Editing a minibinder against an Asgard nickel-responsive regulator

The target is a putative nickel-responsive regulator from the Asgard archaea, possibly just one domain of it. Its binding site combines a beta sheet, which offers an open edge and a largely hydrophobic face, with a more polar helical patch.

Target sequence: MVLKRFGVSIPEDLLKDFDRQVEERGYVGRSEALRDAMRLYISQYDWESGKKQVTASLNIVYSHKPKVMADLIKVQHSSEAHVISTVHVHISKTHCLEVITLRGSKEAILKLANTISGITGIEYSRLFTFSLPDDNNVHTHSH

Starting binder, 82 residues: GRKIKLEATVTIDGKEYEVDVDIDFYEKNGRIYVTADINGEEFFLEIDKFTGEVKLDKKVKDPVIPAAILLVIATARLAAAN

Folding the sequences together gives this model.
């Protein structure tokens, strides 16, 4: 890893607030915290632009009825998003919780999530997006 | 921290796998710290609540375990968000 140096001018009040966060979040110093802030900014930009493949989980609660399940299968089958896995939990005799893990563009993932949310019988739908670590790499916490 | 115990079915390429997941997590400074037991194997995760970036303490090759880890991440984020 090649490190580069640069300088910035920062308003005093902003820097005080940043330094408070550096300490509160347990960073070793400003450089570590700034790198994480830059990664956050880049990740948000990539999500908004739709250029980067991202990973998300779609968490749904639905009625255990044949039509709901058939509609879910149909929508997932026709989706441009890649379904990595589904995790299914019976929360009662009548309701299921399902975690659908997706990879794709922001547009493909949002389209699938919105379509599922509109299926009659879906009672809860929540999408979480995250930057996927490389399958062969572990991101270690710096201490 | 908060403890969650799940019995889940993981489906990958039409094959089903049963997993037991025990999660213990807490929040600090915009991050979620997770200890997860998946079928008897222990994992440590750190999740950034804002970016969704995940740091995992070891590499995983078995396709069932990565899917269960994604369940752990989703569950911890849901619970932390209330």
């Amino acid at each position: 890893m090649v490190l580069k140096r640069f300088g910035v001018s920062i308003p005093e009040d902003l820097l005080k607030d940043f330094d408070r966060q550096v300490e509160e979040r347990g960073y070793v110093g400003r450089s570590e915290a700034l790198r994480d802030a830059m990664r956050l900014y880049i990740s948000q930009y990539d999500w908004e632009s739709g250029k980067k493949q991202v990973t998300a989980s779609l968490n749904i609660v639905y009625s255990h009825k044949p039509k709901v399940m058939a509609d879910l299968i149909k929508v997932q089958h026709s989706s441009e998003a890649h379904v990595i896995s589904t995790v299914h939990v019976h929360i009662s005799k009548t309701h299921c919780l399902e975690v659908i893990t997706l990879r794709g563009s922001k547009e493909a993932i949002l389209k699938l999530a919105n379509t599922i949310s509109g299926i009659t019988g879906i009672e809860y739908s929540r999408l979480f997006t995250f930057s996927l670590p490389d399958d062969n790499n572990v991101h270690t916490h710096s201490h | 921290g908060r403890k969650i115990k799940l019995e889940a079915t993981v489906t990958i390429d039409g094959k089903e796998y049963e997993v037991d997941v025990d999660i213990d997590f807490y929040e600090k400074n915009g991050r979620i710290y997770v200890t997860a037991d998946i079928n008897g194997e222990e994992f440590f995760l750190e999740i950034d609540k804002f970016t969704g970036e995940v740091k995992l303490d070891k590499k995983v090759k078995d396709p069932v375990i990565p899917a269960a880890i994604l369940l752990v991440i989703a569950t911890a984020r849901l619970a932390a968000a209330n």

Every structure and effect on binding here comes from computational prediction of the interface, with nothing measured.

At the start, binder Thr9 and Thr11 pair through backbone hydrogen bonds with target His88 and Thr86, while binder Val10 rests on target Val87. The binder helix lays Leu70, Leu71, Arg77 and Leu78 across the sheet face, and binder Asp48 forms a salt bridge with target Arg25. Each round edits the parent sequence, meaning the best design so far, and is judged against it.

1. T9D, G52L and L78T together are computed to be unfavorable. In the parent, binder Thr9 pairs with target His88, Gly52 grazes target Phe130, and Leu78 rests on target Tyr124 and Phe128. The variant has no reliable pose to inspect. Aspartate is a poor strand former and threonine offers less hydrophobic surface than leucine, but any of the edits could be responsible.

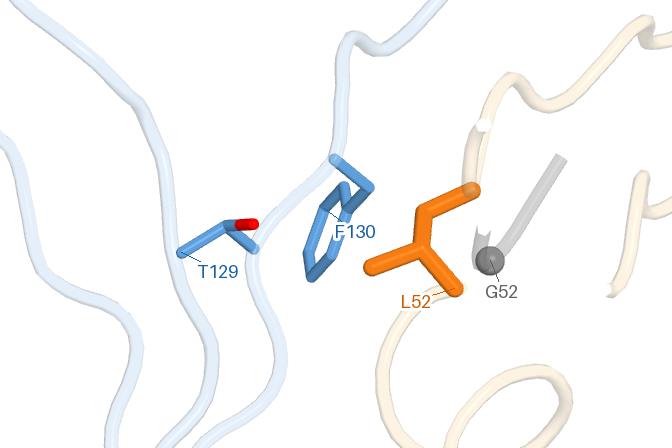
G52L beside target Thr129 and Phe130, with the old side chain gray, the new one orange and target residues blue. Only one of the repeated predictions is pictured each time, with dashes for its possible hydrogen bonds; some don't hold up in repeat predictions, and the text doesn't count them.

2. N29K with D48N is computed to be strongly favorable, and this becomes the parent sequence. Binder Asn29 only brushes target Glu24, and Lys29 finds no lasting partner. Asn48 gives up the salt bridge to target Arg25 and sits lightly against target Asp36, while binder Leu78 gains packing on target Leu97. A more positive binder may suit this acidic neighborhood, though the contacts hardly explain so large a gain.

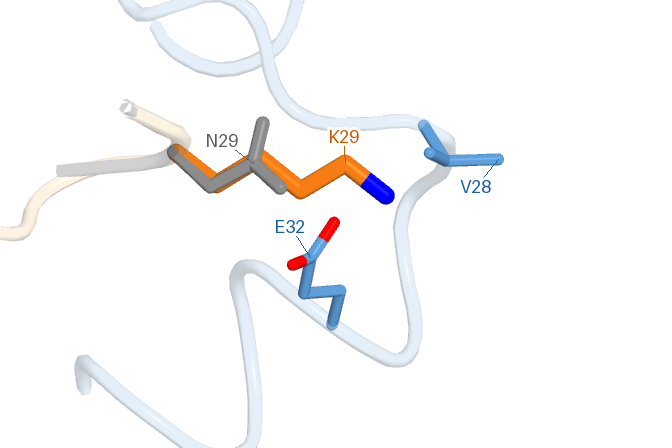
N29K near target Val28 and Glu32, with the old binder overlaid on the new pose.

3. V10I plus F50M is computed to be strongly unfavorable. Binder Ile10 meets target Val87 just as valine does. In the binder loop, however, Phe50 lies against target Arg25, Tyr27 and Asp36, whereas Met50 keeps only Arg25. Binder Leu78 also loses target Leu97. A flexible methionine probably covers the helical patch less well than a broad ring.

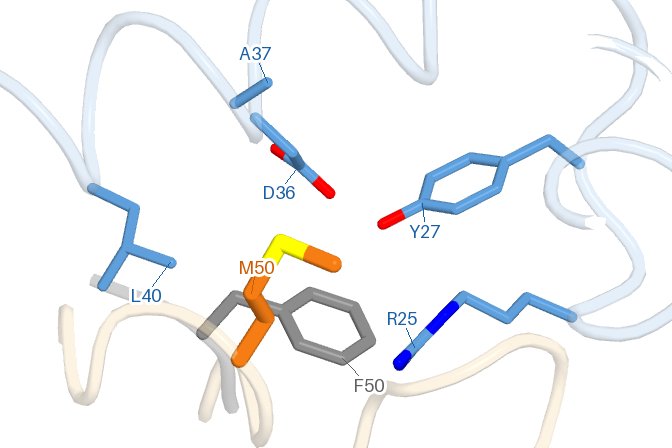
F50M among target Arg25, Tyr27, Asp36 and Leu40.

4. Combining A8S and F50D is computed to be highly unfavorable. Binder Ser8 keeps alanine's faint contact with target Val87, His88 and Val89. Asp50 trades the ring's packing for a salt bridge to target Arg25, and binder Thr51 comes off target Leu40. The charge pair seems a poor substitute for that packing, although the serine may contribute.

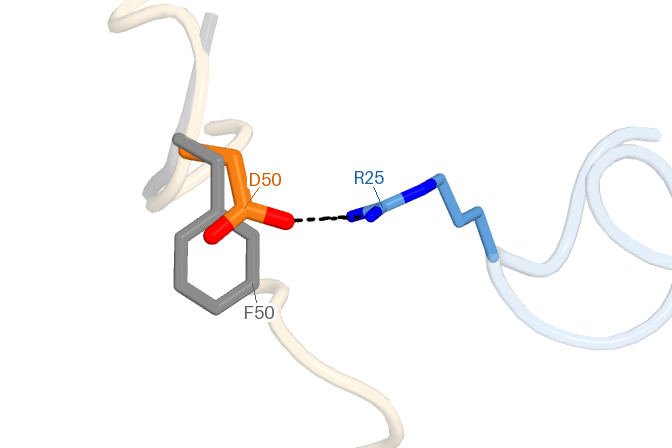
F50D and target Arg25, with the old binder overlaid on the new pose.

5. The A8Q and R77I pair is computed to be very unfavorable. Binder Ala8 ordinarily skims target Val87 through Val89, and Arg77 lies against target Phe128. The edited binder cannot be placed with confidence. Glutamine may crowd the strand junction, while short, branched isoleucine may lack arginine's reach toward the ring.

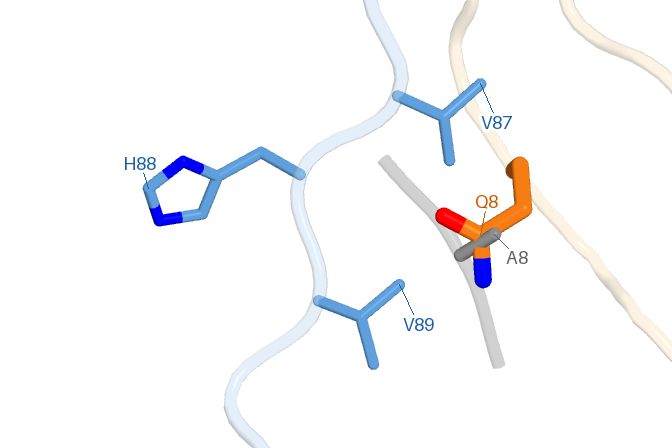
A8Q beside target Val87, His88 and Val89.

6. E7K with A67L is computed to be unfavorable by a wide margin. Both original contacts are light: binder Glu7 with target His88 and Val89, and Ala67 with target Ser85 and Val87. No dependable pose emerges, so the charge reversal and the added bulk near the sheet edge both remain suspects.

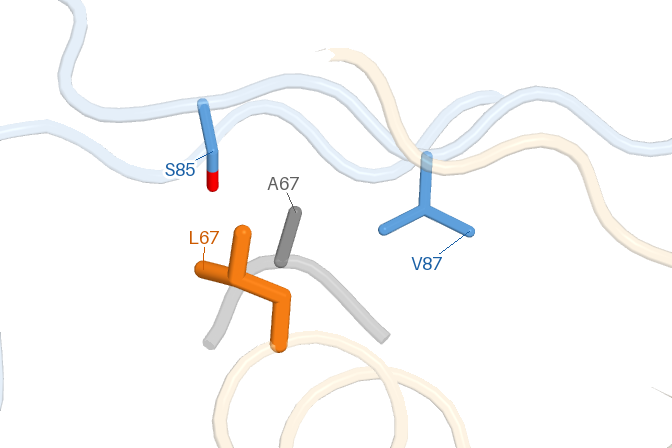
A67L beside target Ser85 and Val87.

7. For A8Q with T9A, the change is computed to be strongly unfavorable. Binder Ala8 sits close to the target's edge strand and Thr9 pairs with target His88, but the variant's placement is uncertain. Alanine can make the same backbone bonds, yet it favors strands less than threonine does. A8Q has now fared badly with different partners, which is suggestive without isolating it.

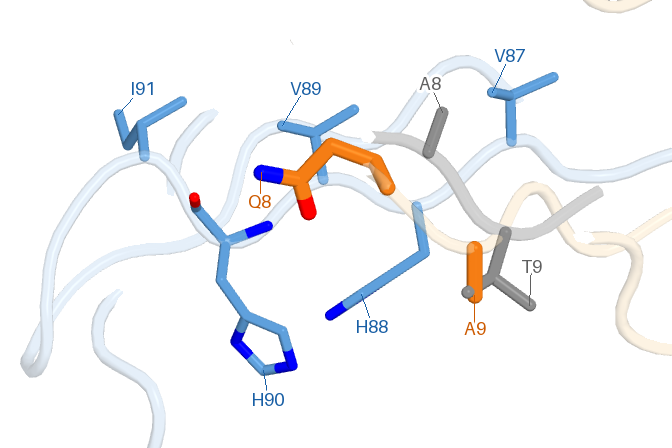
A8Q and T9A along target Val87 through Ile91, with the variant overlaid on the earlier pose.

8. L71F and A74Y are computed to be highly unfavorable. Binder Phe71 retains leucine's contacts with target Val87, Val89 and Leu97. Tyr74 keeps alanine's contact with target Asn59 and also reaches Leu97 and Phe128. Meanwhile, binder Leu78 loses target Leu97 and Tyr124, suggesting that the larger rings prop that end of the helix away from the sheet.

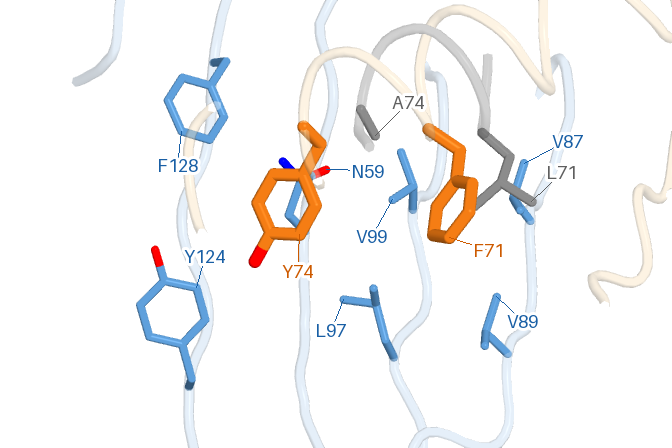
L71F and A74Y with target Asn59, Val87, Leu97, Tyr124 and Phe128.

9. R31H plus A67L is computed to be very unfavorable. In the parent, binder Arg31 has no persistent target partner and Ala67 grazes target Ser85 and Val87. The variant yields no trustworthy pose. Because round 6 shares A67L, crowding at that position is a reasonable, unproven explanation.

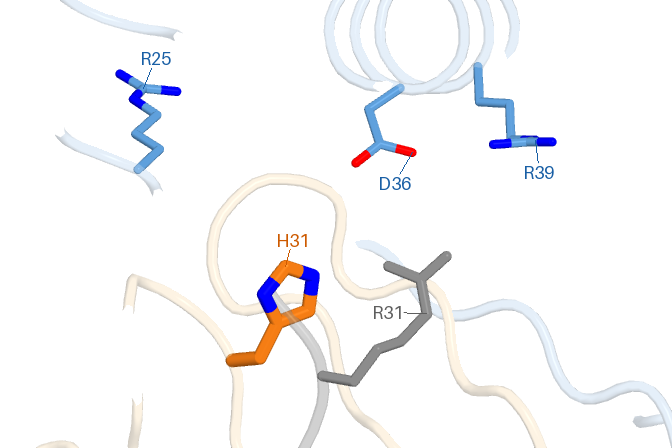
R31H near target Arg25, Asp36 and Arg39.

10. Making T9S and V10N together is computed to be strongly unfavorable. Binder Thr9 pairs with target His88 and Val10 covers target Val87; with both replaced, the binding arrangement is unresolved. Losing beta branching may weaken the strand, and asparagine would put a polar amide against a hydrophobic partner.

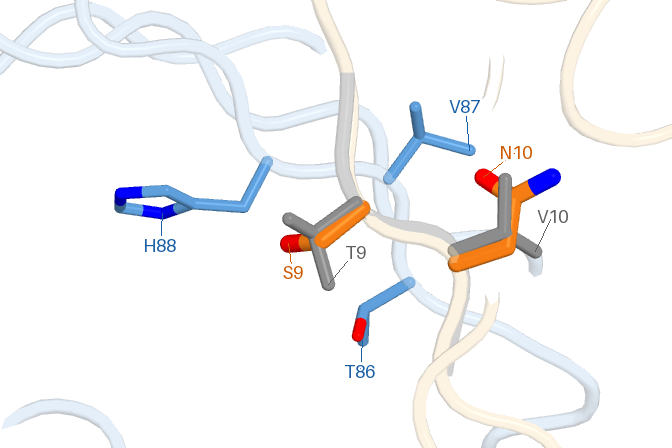
T9S and V10N by target Thr86, Val87 and His88, with the variant overlaid on the earlier pose.

11. E7D, I12F and F50Q are computed to be highly unfavorable. Binder Glu7 lightly touches target His88 and Val89, Ile12 brushes target Ile84 and Ser85, and Phe50 covers the helical patch. The variant lacks a credible pose. Losing the ring at 50 fits rounds 3 and 4, though the strand edits could also matter.

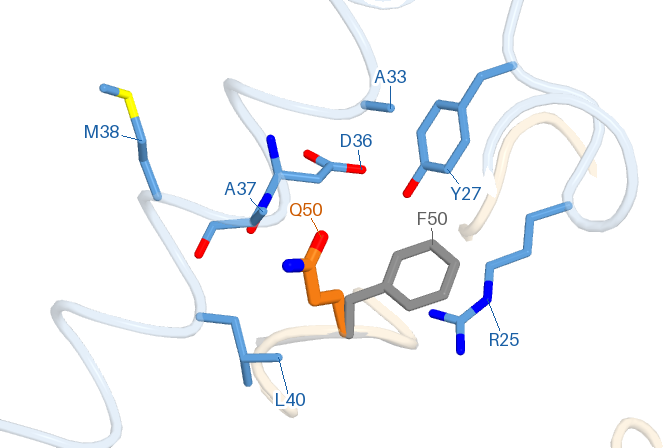
F50Q near target Arg25, Tyr27, Asp36 and Leu40, with the variant overlaid on the earlier pose.

12. T51Q with L78F is computed to be strongly unfavorable. Binder Gln51 exchanges threonine's contact with target Leu40 for a hydrogen bond to target Tyr27 and packing on Asp36. Binder Phe78 holds no stable contact, whereas leucine sits on target Leu97 and Tyr124. That lost packing looks the likelier cause, since a rigid ring need not fit where a leucine does.

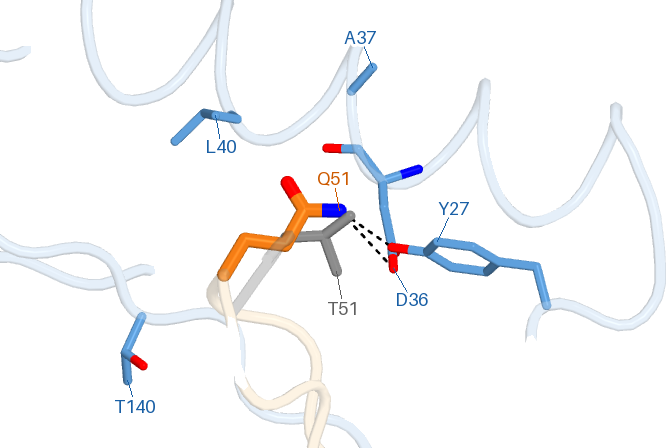
T51Q near target Tyr27, Asp36 and Leu40, with the old binder overlaid on the new pose.

13. T51Q with A68L is computed to be favorable, and both edits enter the parent sequence. Here binder Gln51 leaves target Leu40 to lie against Ser142 in the target's tail, hydrogen bonding to its backbone. Leu68 just reaches target Val87, where alanine has no steady contact. Binder Lys59 gains a backbone hydrogen bond to target Asn136, although binder Glu53 now sits near the like-charged target Glu32. Tail contacts and added hydrophobic surface may both help, and the result strengthens the suspicion about L78F.

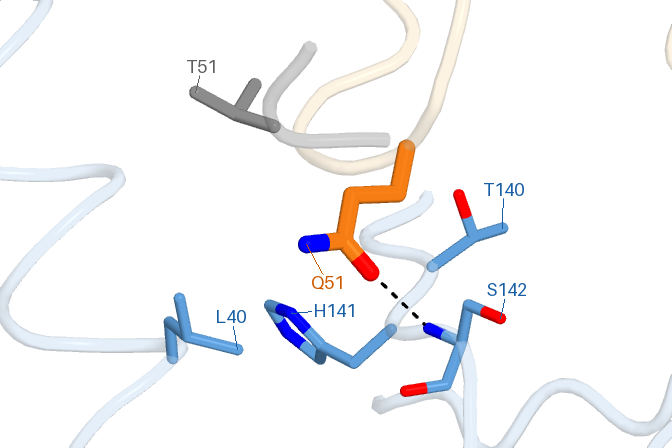
T51Q near target Leu40, Thr140, His141 and Ser142, with the old binder overlaid on the new pose.

14. The N48S and L56F combination is computed to be very unfavorable. In the current parent, binder Asn48 hydrogen bonds to target Tyr27 and Leu56 pairs with the backbone of target Asn136. Neither replacement keeps a steady contact, and the binder shifts. Its Arg77 gains target Phe128, but Lys29 loses target Glu23 and Gly26, and Gln51 loses its bond to target Ser142. Serine may be too short to reach the tyrosine.

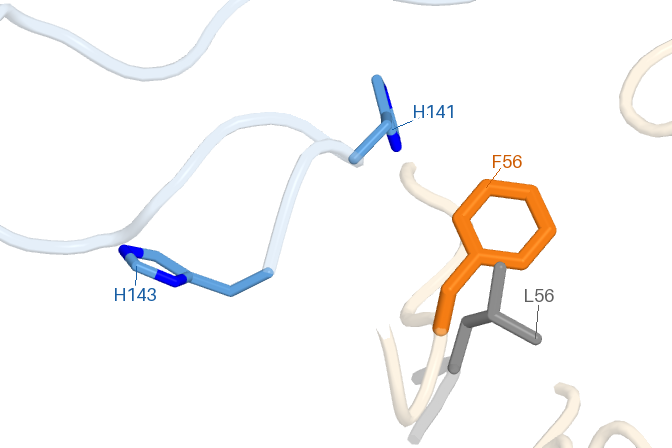
L56F near target His141 and His143, with the old binder overlaid on the new pose.

15. Together, E7D, K55S and L56F are computed to be strongly unfavorable. Binder Asp7 stays as peripheral as glutamate. Phe56 retains the backbone bond and packs against target Asn136 and Val138, so the ring can be accommodated. Binder Ser55 loses lysine's salt bridge to target Glu32 and merely brushes target Asn136 and Asn137. The bonds from binder Lys29 to target Glu23 and from Gln51 to target Ser142 also disappear. These losses plausibly outweigh the relief of separating binder Glu53 from target Glu32.

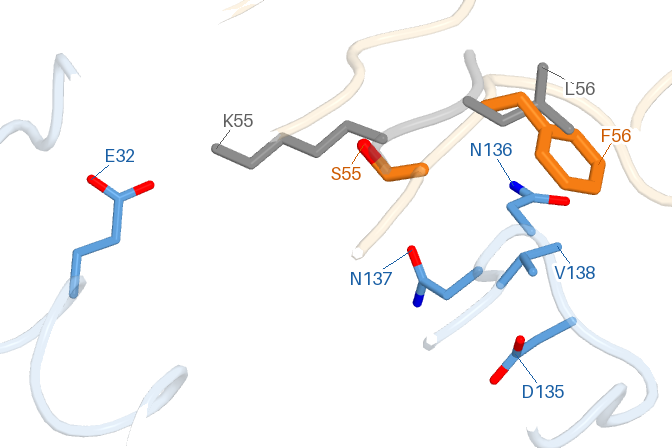
K55S and L56F with target Glu32, Asn136, Asn137 and Val138.

16. Q51T, E53F and P66S are computed to be favorable and are carried forward. Restored binder Thr51 leaves target Ser142 for Asp36 and Leu40. Phe53 gives up glutamate's hydrogen bonds with target Asp36 and Asn137, removes the like-charge pairing with target Glu32, and nestles against target Asp36, Arg39, Leu40 and His139. Neither proline nor serine at binder position 66 has a lasting target contact. Binder Arg77 regains target Phe128, while Lys29, Gly52 and Lys59 lose backbone bonds with target Gly26, Thr140 and Asn136. Replacing repulsion with aromatic packing is a plausible explanation, though no edit is isolated.

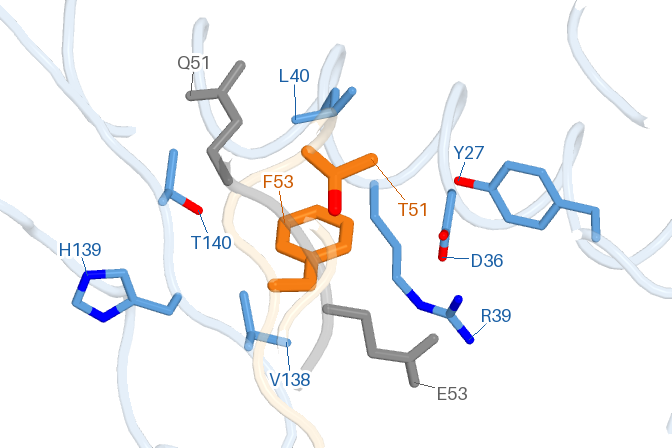
E53F and Q51T among target Tyr27, Asp36, Arg39, Leu40 and His139.

The round 16 design is the best overall. It carries N29K, D48N, E53F, P66S and A68L, and its confidently predicted interface is computed to be far more favorable than the starting one.

Final binder: GRKIKLEATVTIDGKEYEVDVDIDFYEKKGRIYVTADINGEEFFLEINKFTGFVKLDKKVKDPVISALILLVIATARLAAAN

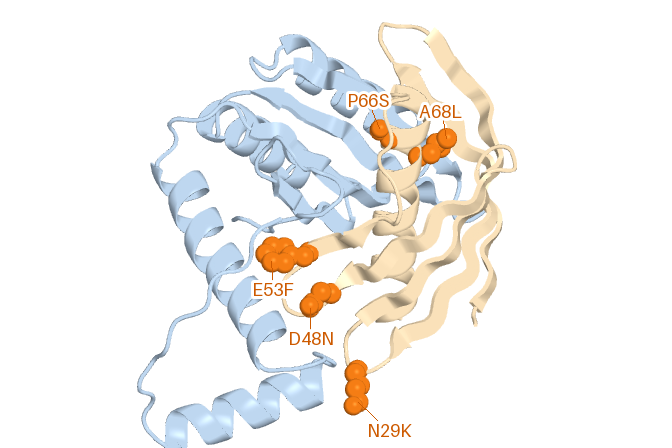
The final complex, with the target pale blue, the binder pale orange and side chains that differ from the start as orange spheres.

Against this target, the predictions favor a binder strand with beta-branched Thr9, Val10 and Thr11 paired along the sheet edge. On the sheet face, they favor binder leucines at 71 and 78, a small Ala74, and a long Arg77 reaching target Phe128. The helical patch suits aromatic binder residues at 50 and 53, with Thr51 between them. Around these, binder Lys29 and Lys55 meet target Glu23 and Glu32, Asn48 hydrogen bonds to target Tyr27, and the Leu56 backbone holds the target's tail.

Since the edits come in groups, the cautions are inferences. The predictions argue against enlarging binder Ala8 or Ala67, making Val10 polar, putting rings at 71, 74 or 78, removing the ring at 50, and shortening Asn48 or Lys55 to serine.